# Designing a minibinder for a bacterial phosphotyrosine protein phosphatase

The target is a bacterial phosphotyrosine protein phosphatase I domain-containing protein.

Target sequence: MPKPKVLFICLGNSCRSIMAEAIARHRCGDRWEAASAGLSPLGFVAPETLVVLAEMGVNPAGLHSKGLRAFDLTEFHLLVNLTDQALQGRIPDSAVKVLQRPVLDPYGCSLEVYRRSRDAITRVIIRELCREEESGP

Starting minibinder: NELLDAFDRLPPDTAIVLGRAALEQARGAREAQARSGRFDRRIERYIRIFREMIERGEERLAELRRAQ

Computed backbone of the complex, before any changes:
Amino acid sequence: MPKPKVLFICLGNSCRSIMAEAIARHRCGDRWEAASAGLSPLGFVAPETLVVLAEMGVNPAGLHSKGLRAFDLTEFHLLVNLTDQALQGRIPDSAVKVLQRPVLDPYGCSLEVYRRSRDAITRVIIRELCREEESGP
Amino acid sequence: NELLDAFDRLPPDTAIVLGRAALEQARGAREAQARSGRFDRRIERYIRIFREMIERGEERLAELRRAQ
């Protein structure tokens, strides 16, 4: 059975959605195929993003900054919006499930802010993608 | 430098590959900023960090090969 696909969306695809793609691949890559995109991609991955992933043993290989146009969004089973911006008009009308899970944008901030965003993103991923069957203990 | 110390904990071939990919992207972004006339000064710092990450990785790899 093919794995469901999830797209993490942030503004620049340099920090938050890059973290989310890497962490989801690391924690639940056997259950989900993860990708990421930016609403206004910066075109590069911030070095602080690479550092905070390395701190938790997560391999950031293959990560790059790209926009929504890099994907056929109808192929995704889930979109996770990590920004506080509405996606209306940015995604097709298809019945793609969208989760609103805003996370602080660490870009231009200290490494500690990147760590806080990383940890918040990790909690989102564990809760929404990696959780065992909800119907029982 | 805290960032570079963290990168030194990666295997050197991993650091080189990641650094080269990140540097290529950062250089492309710098060119785009120059064309638009809008500059994010952080990009120059990031380019320097990625270059040094690669250089340190190459030095570490060469040291491992000499020790063999």
């Amino acid at each position: 059975m093919p794995k469901p696909k999830v797209l993490f969306i942030c503004l620049g695809n340099s920090c938050r959605s890059i973290m989310a793609e890497a962490i989801a691949r690391h924690r639940c890559g056997d259950r989900w195929e993860a990708a990421s995109a930016g609403l206004s991609p910066l075109g590069f991955v911030a070095p602080e993003t690479l550092v905070v992933l390395a701190e938790m043993g997560v391999n950031p290989a293959g990560l790059h900054s790209k926009g929504l146009r890099a994907f056929d969004l109808t192929e995704f089973h889930l979109l996770v919006n990590l920004t506080d911006q509405a996606l209306q008009g940015r995604i097709p009308d298809s019945a793609v499930k969208v989760l609103q899970r805003p996370v602080l944008d660490p870009y231009g901030c200290s490494l500690e802010v990147y760590r806080r965003s990383r940890d918040a993103i990790t909690r989102v991923i564990i809760r929404e993608l990696c959780r065992e069957e909800e119907s029982g203990p | 430098n805290e960032l570079l110390d963290a990168f030194d904990r990666l295997p050197p071939d991993t650091a080189i590959v990641l650094g080269r990919a990140a540097l290529e992207q950062a250089r492309g972004a710098r060119e785009a900023q120059a064309r638009s006339g809008r500059f994010d000064r952080r990009i120059e710092r990031y380019i320097r960090i990625f270059r040094e990450m690669i250089e340190r990785g190459e030095e570490r790899l060469a040291e491992l090969r000499r020790a063999q």

Every structure and binding effect described here is predicted by computation, not measured.

## 1. Q25T and I49E

Applied to the starting design, our first template, Q25T and I49E give a large predicted loss. In binder helix 2, Q25 lies against target F44 and H64 and hydrogen-bonds to the L63 backbone. With threonine the binder sits differently, and this position meets target L50 and the P60 backbone instead. In helix 3, swapping I49 for a charged glutamate gives up a nonpolar contact with target P47. Either substitution could be responsible.

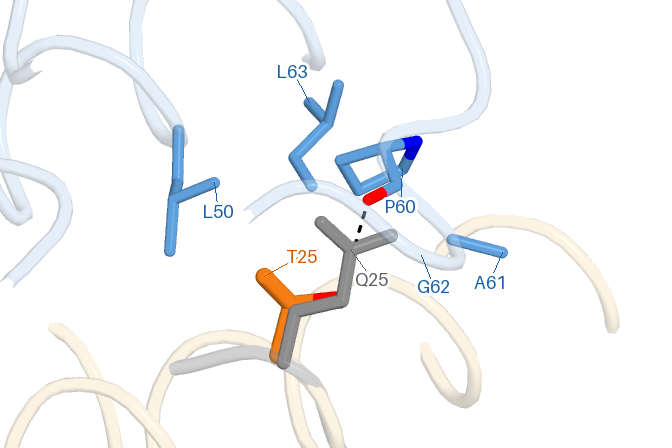
Q25T near target L50, P60 and L63, with the old binder laid onto the new pose, the old side chain gray, the new one orange and target residues blue. Dashes in these pictures mark polar contacts in a single prediction; a bond that most other predictions lack is treated as absent in the text.

## 2. A6S and L10D

A6S with L10D produces a predicted loss. Helix 1's A6 rests on target V51, whereas serine finds no lasting partner. Loop position 10 only grazes target A54, as leucine or aspartate. The binder shifts again, perhaps because more polar side chains suit these nonpolar neighbors poorly.

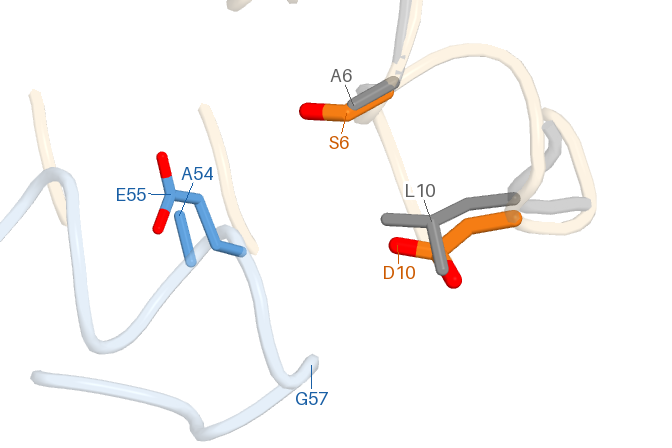
A6S and L10D near target A54, E55 and G57, with the old binder laid onto the new pose.

## 3. I43A and F50Y

Pairing I43A with F50Y in helix 3 brings a large predicted loss. The smaller alanine still reaches target F44. Tyrosine keeps the contact with target P47, adds L50 and hydrogen-bonds to the V45 backbone. Elsewhere, however, binder D40 loses its hydrogen bond to target Y107, Q25 leaves target F44, and binder R9 approaches the like-charged target R115. The damage cannot be assigned to one substitution.

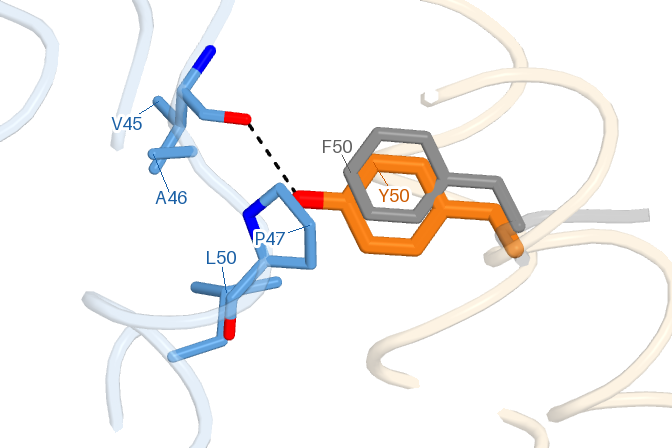
F50Y beside target V45, A46, P47 and L50.

## 4. E2V and Y46L

The predicted loss from E2V and Y46L is large. The binder no longer settles into a reliable pose, so its new contacts are unknown. In the template, helix 1's E2 touches target L111 and forms a salt bridge with R115. Helix 3's Y46 spans target F44, A46, P47, E48 and Y107, and hydrogen-bonds to E48. Leucine lacks both the broad ring and the hydroxyl, making it a plausible but unproven cause.

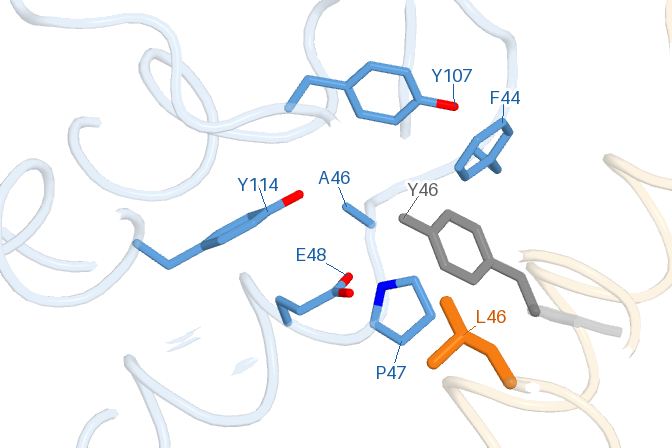
Y46L among target F44, A46, P47, E48, Y107 and Y114.

## 5. L3I

L3I yields a predicted gain and becomes the template. In helix 1, leucine touches target P47, E48, V51 and L111, while isoleucine keeps only E48 and V51. Binder Y46 also loses contact with target A46. Isoleucine branches closer to the backbone and may fit better, but the contacts alone do not explain the improvement.

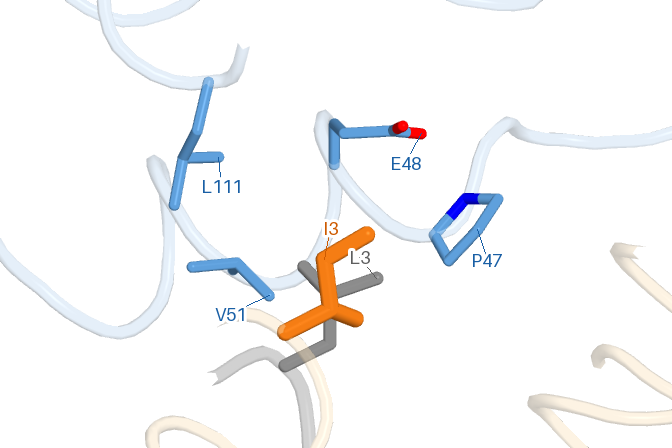
L3I beside target P47, E48, V51 and L111.

## 6. A22G

Predicted binding is essentially unchanged by A22G, so the template stays. This helix 2 alanine only brushes target L50, and glycine has no stable contact. Binder Q25 picks up a hydrogen bond to the target V45 backbone. The alanine's methyl group seems to contribute little.

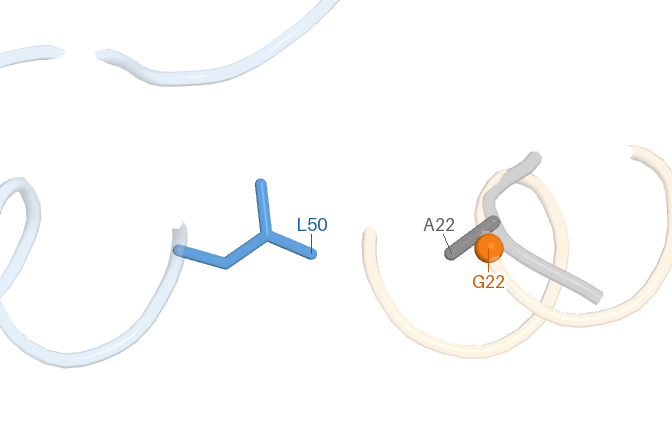
A22G near target L50.

## 7. A29Y

A29Y causes a large predicted loss. Alanine in helix 2 sits against the target loop at G43 and F44. Tyrosine touches target L42 and F44 instead, and binder R42 separates from target Y107. A methyl group can nestle close to a glycine, whereas a ring probably needs more room than this spot offers.

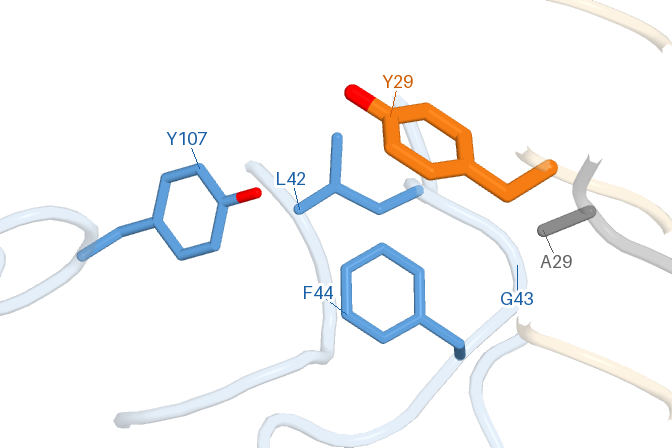
A29Y with target L42, G43, F44 and Y107.

## 8. Q25F

With Q25F, the result is a predicted loss. Phenylalanine retains target H64 but gives up F44 and the hydrogen bond to the L63 backbone. Glutamine's flexible arm and amide tip appear better suited to this loop than a ring with no polar group.

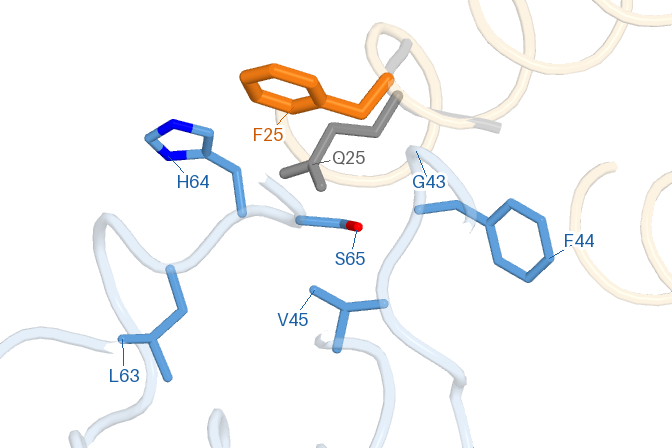
Q25F near target F44, L63, H64 and S65.

## 9. D40R and F50W

Together, D40R and F50W lead to a large predicted loss. Binder loop residue D40 hydrogen-bonds to target Y107, and the oppositely charged arginine finds no replacement partner. Tryptophan keeps target P47 and adds L50, while binder Y46 loses Y107 but gains target A46 and a hydrogen bond to E48. Both variants that enlarge binder F50 fare badly, although each carries a second substitution.

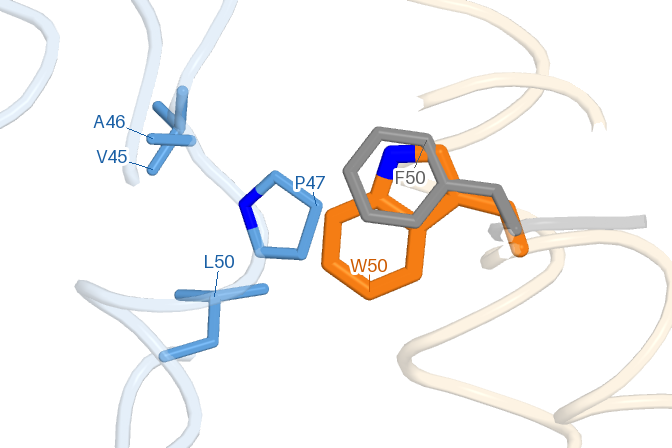
F50W beside target V45, A46, P47 and L50.

## 10. E2Q

E2Q makes no appreciable difference to predicted binding and is not kept. Glutamine preserves the contact with target L111 but cannot form the salt bridge with R115. That charge pair looks dispensable, which adds to the suspicion on Y46L in variant 4, though valine at position 2 is never tested alone.

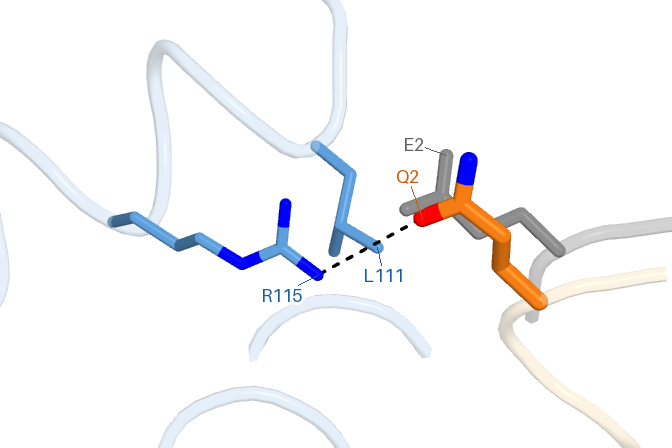
E2Q next to target L111 and R115.

## 11. L18F

A large predicted loss follows L18F. Leucine in helix 2 rests against target P60 and A61, but phenylalanine meets target L50 and L63 instead. Farther away, binder A29 loses target G43 and binder Y46 loses target Y107. The ring may be too bulky to fit without disturbing the rest of the interface.

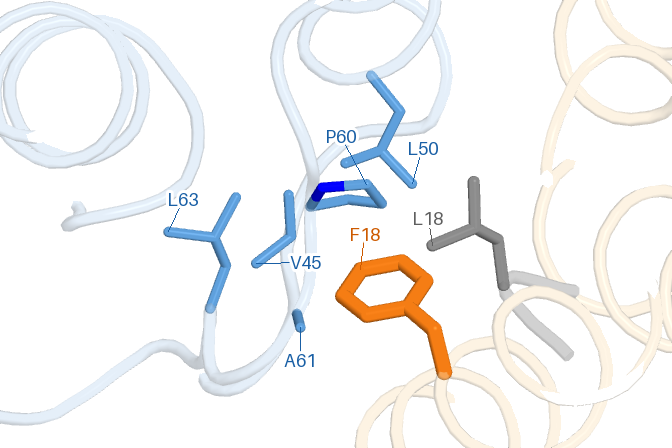
L18F among target V45, L50, P60, A61 and L63.

## 12. I3F

I3F also registers a large predicted loss. Phenylalanine keeps target E48 and V51 and reaches P47, but binder F7 loses its own contact with P47, and binder L18 moves from target A61 toward L50. Considering leucine, isoleucine and phenylalanine together, position 3 seems to favor a compact aliphatic shape.

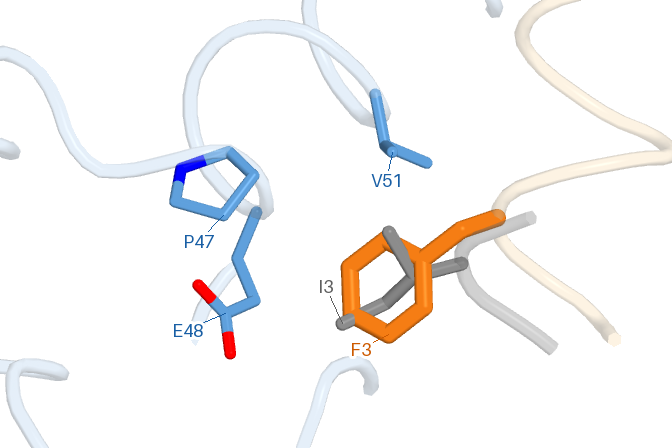
I3F beside target P47, E48 and V51.

## 13. I43L

I43L delivers a predicted gain and joins the template. Both side chains touch target F44, so the contact changes lie elsewhere. Binder Y46 gains contacts with target A46 and E48, including a hydrogen bond to E48, while the Q25 contact with target F44 and the D40 bond to target Y107 drop out. Leucine generally suits helices better than isoleucine and may seat helix 3 more comfortably.

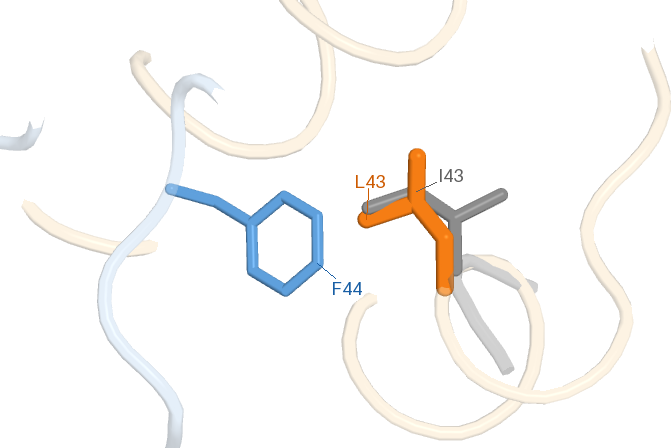
I43L against target F44.

## 14. F7Y and L18V

Combining F7Y and L18V gives a predicted gain, and both enter the template. In helix 1, F7 touches target P47, L50 and V51, while tyrosine keeps only L50. Position 18, whose leucine by now touches just target P60, reaches L50, P60 and A61 as valine. Binder A6 moves from target V51 to E55, and binder R9 hydrogen-bonds to the E55 backbone, although Y46 lets go of target E48. The smaller valine may allow a closer fit, but neither substitution can be credited alone.

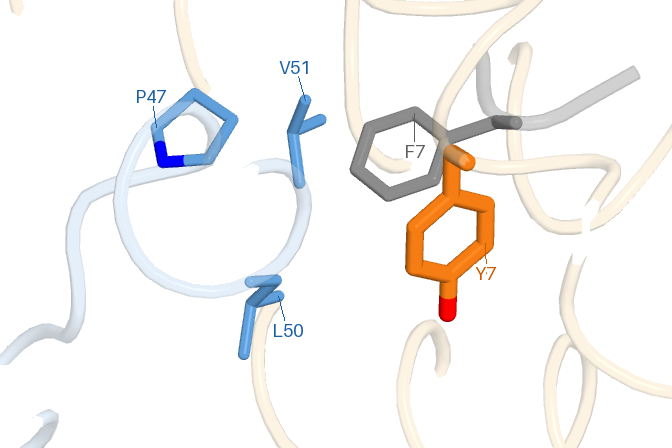
F7Y near target P47, L50 and V51.

## 15. V18N

V18N comes out as a predicted loss. Asparagine hydrogen-bonds to target N59 but abandons L50, P60 and A61. Binder R9 also loses its bond to the target E55 backbone, and binder L10 leaves target P60. One new polar contact apparently cannot replace valine's fit against this nonpolar patch.

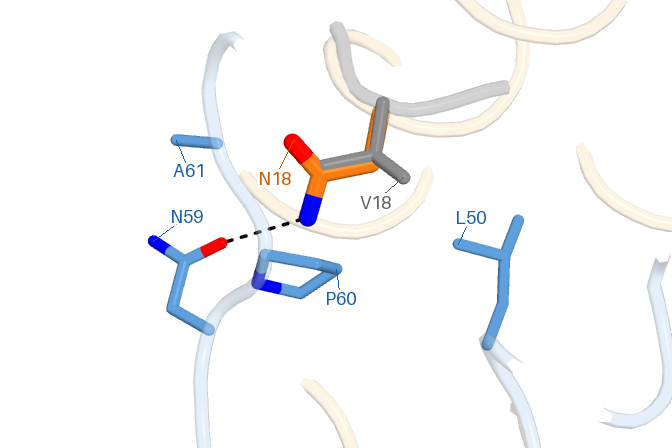
V18N among target L50, N59, P60 and A61.

## 16. A21L and A32R

A21L plus A32R leaves predicted binding about level, and neither is adopted. These helix 2 alanines have no consistent contact with the target. Leucine reaches target G62 and arginine skims G43, while binder Q25 loses its hydrogen bond to the target L63 backbone. The changes may be minor or may cancel out.

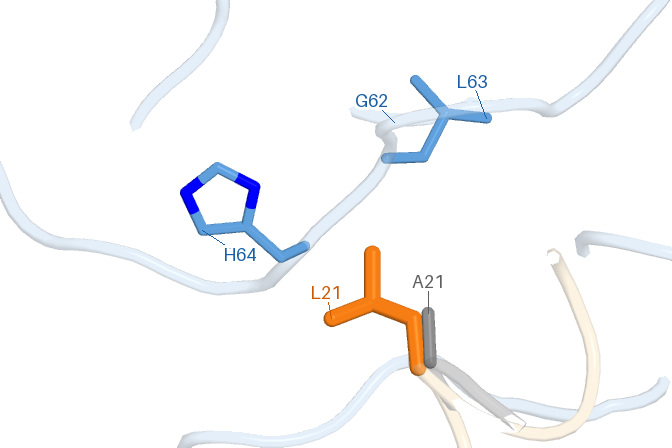
A21L near target G62, L63 and H64.

## 17. V17F and A21L

For V17F with A21L, the predicted loss is large. Helix 2's V17 has no regular target partner, whereas phenylalanine reaches target A61, and L21 only grazes G62. Binder A6 and R9 both leave target E55, as A6 returns to target V51 and Y7 engages P47. Because A21L is tolerated in variant 16, the new ring is the likelier cause, though it is not tested alone.

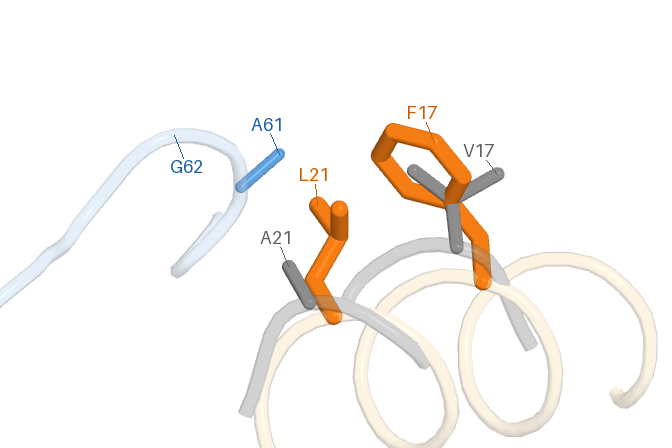
V17F and A21L beside target A61 and G62.

## What this target wants

The best design is variant 14, which carries L3I, F7Y, L18V and I43L. It shows a large predicted gain over the start, with a confidently modelled interface.

Final minibinder: NEILDAYDRLPPDTAIVVGRAALEQARGAREAQARSGRFDRRLERYIRIFREMIERGEERLAELRRAQ

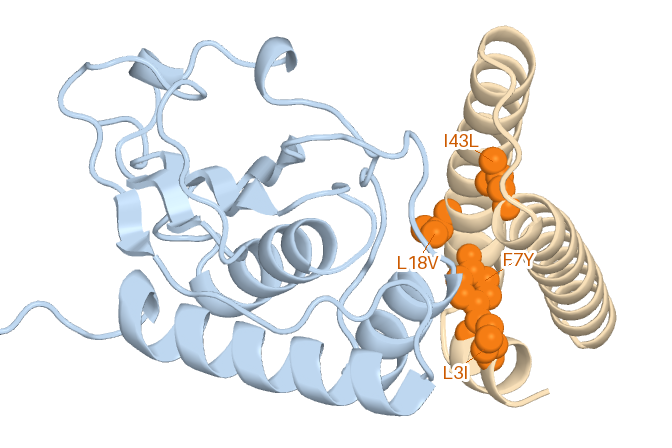
The final complex, with the target pale blue, the binder pale orange and the side chains that differ from the start as orange spheres.

The predictions favor a largely nonpolar face with closely fitted side chains. On binder helix 3, Y46 spans target F44, A46, P47 and Y107, while I49, F50 and M53 gather around target P47. Keeping these is the safer choice, although none is changed alone. Leucine is preferred over isoleucine at binder position 43, against target F44.

On helix 1, the predictions favor isoleucine at position 3, against target E48 and V51. Binder Y7 and V18 succeed as a pair around target L50, with A6 and R9 meeting target E55. On helix 2, position 18 wants a compact nonpolar residue for target P60 and A61, and position 29 a small one beside target F44. Glutamine suits position 25, where it hydrogen-bonds to the target backbone at L63 and S65. Binder D40 bonds to target Y107 in the final model, while the charge on binder E2 appears optional.

The predictions argue against phenylalanine at binder positions 3, 18 and 25, tyrosine at 29 and asparagine at 18. Larger rings at 17 and 50, and more polar residues at 6, 10 and 49, are suspect on the evidence of paired substitutions. Throughout, shape appears to matter more than simply touching additional target residues.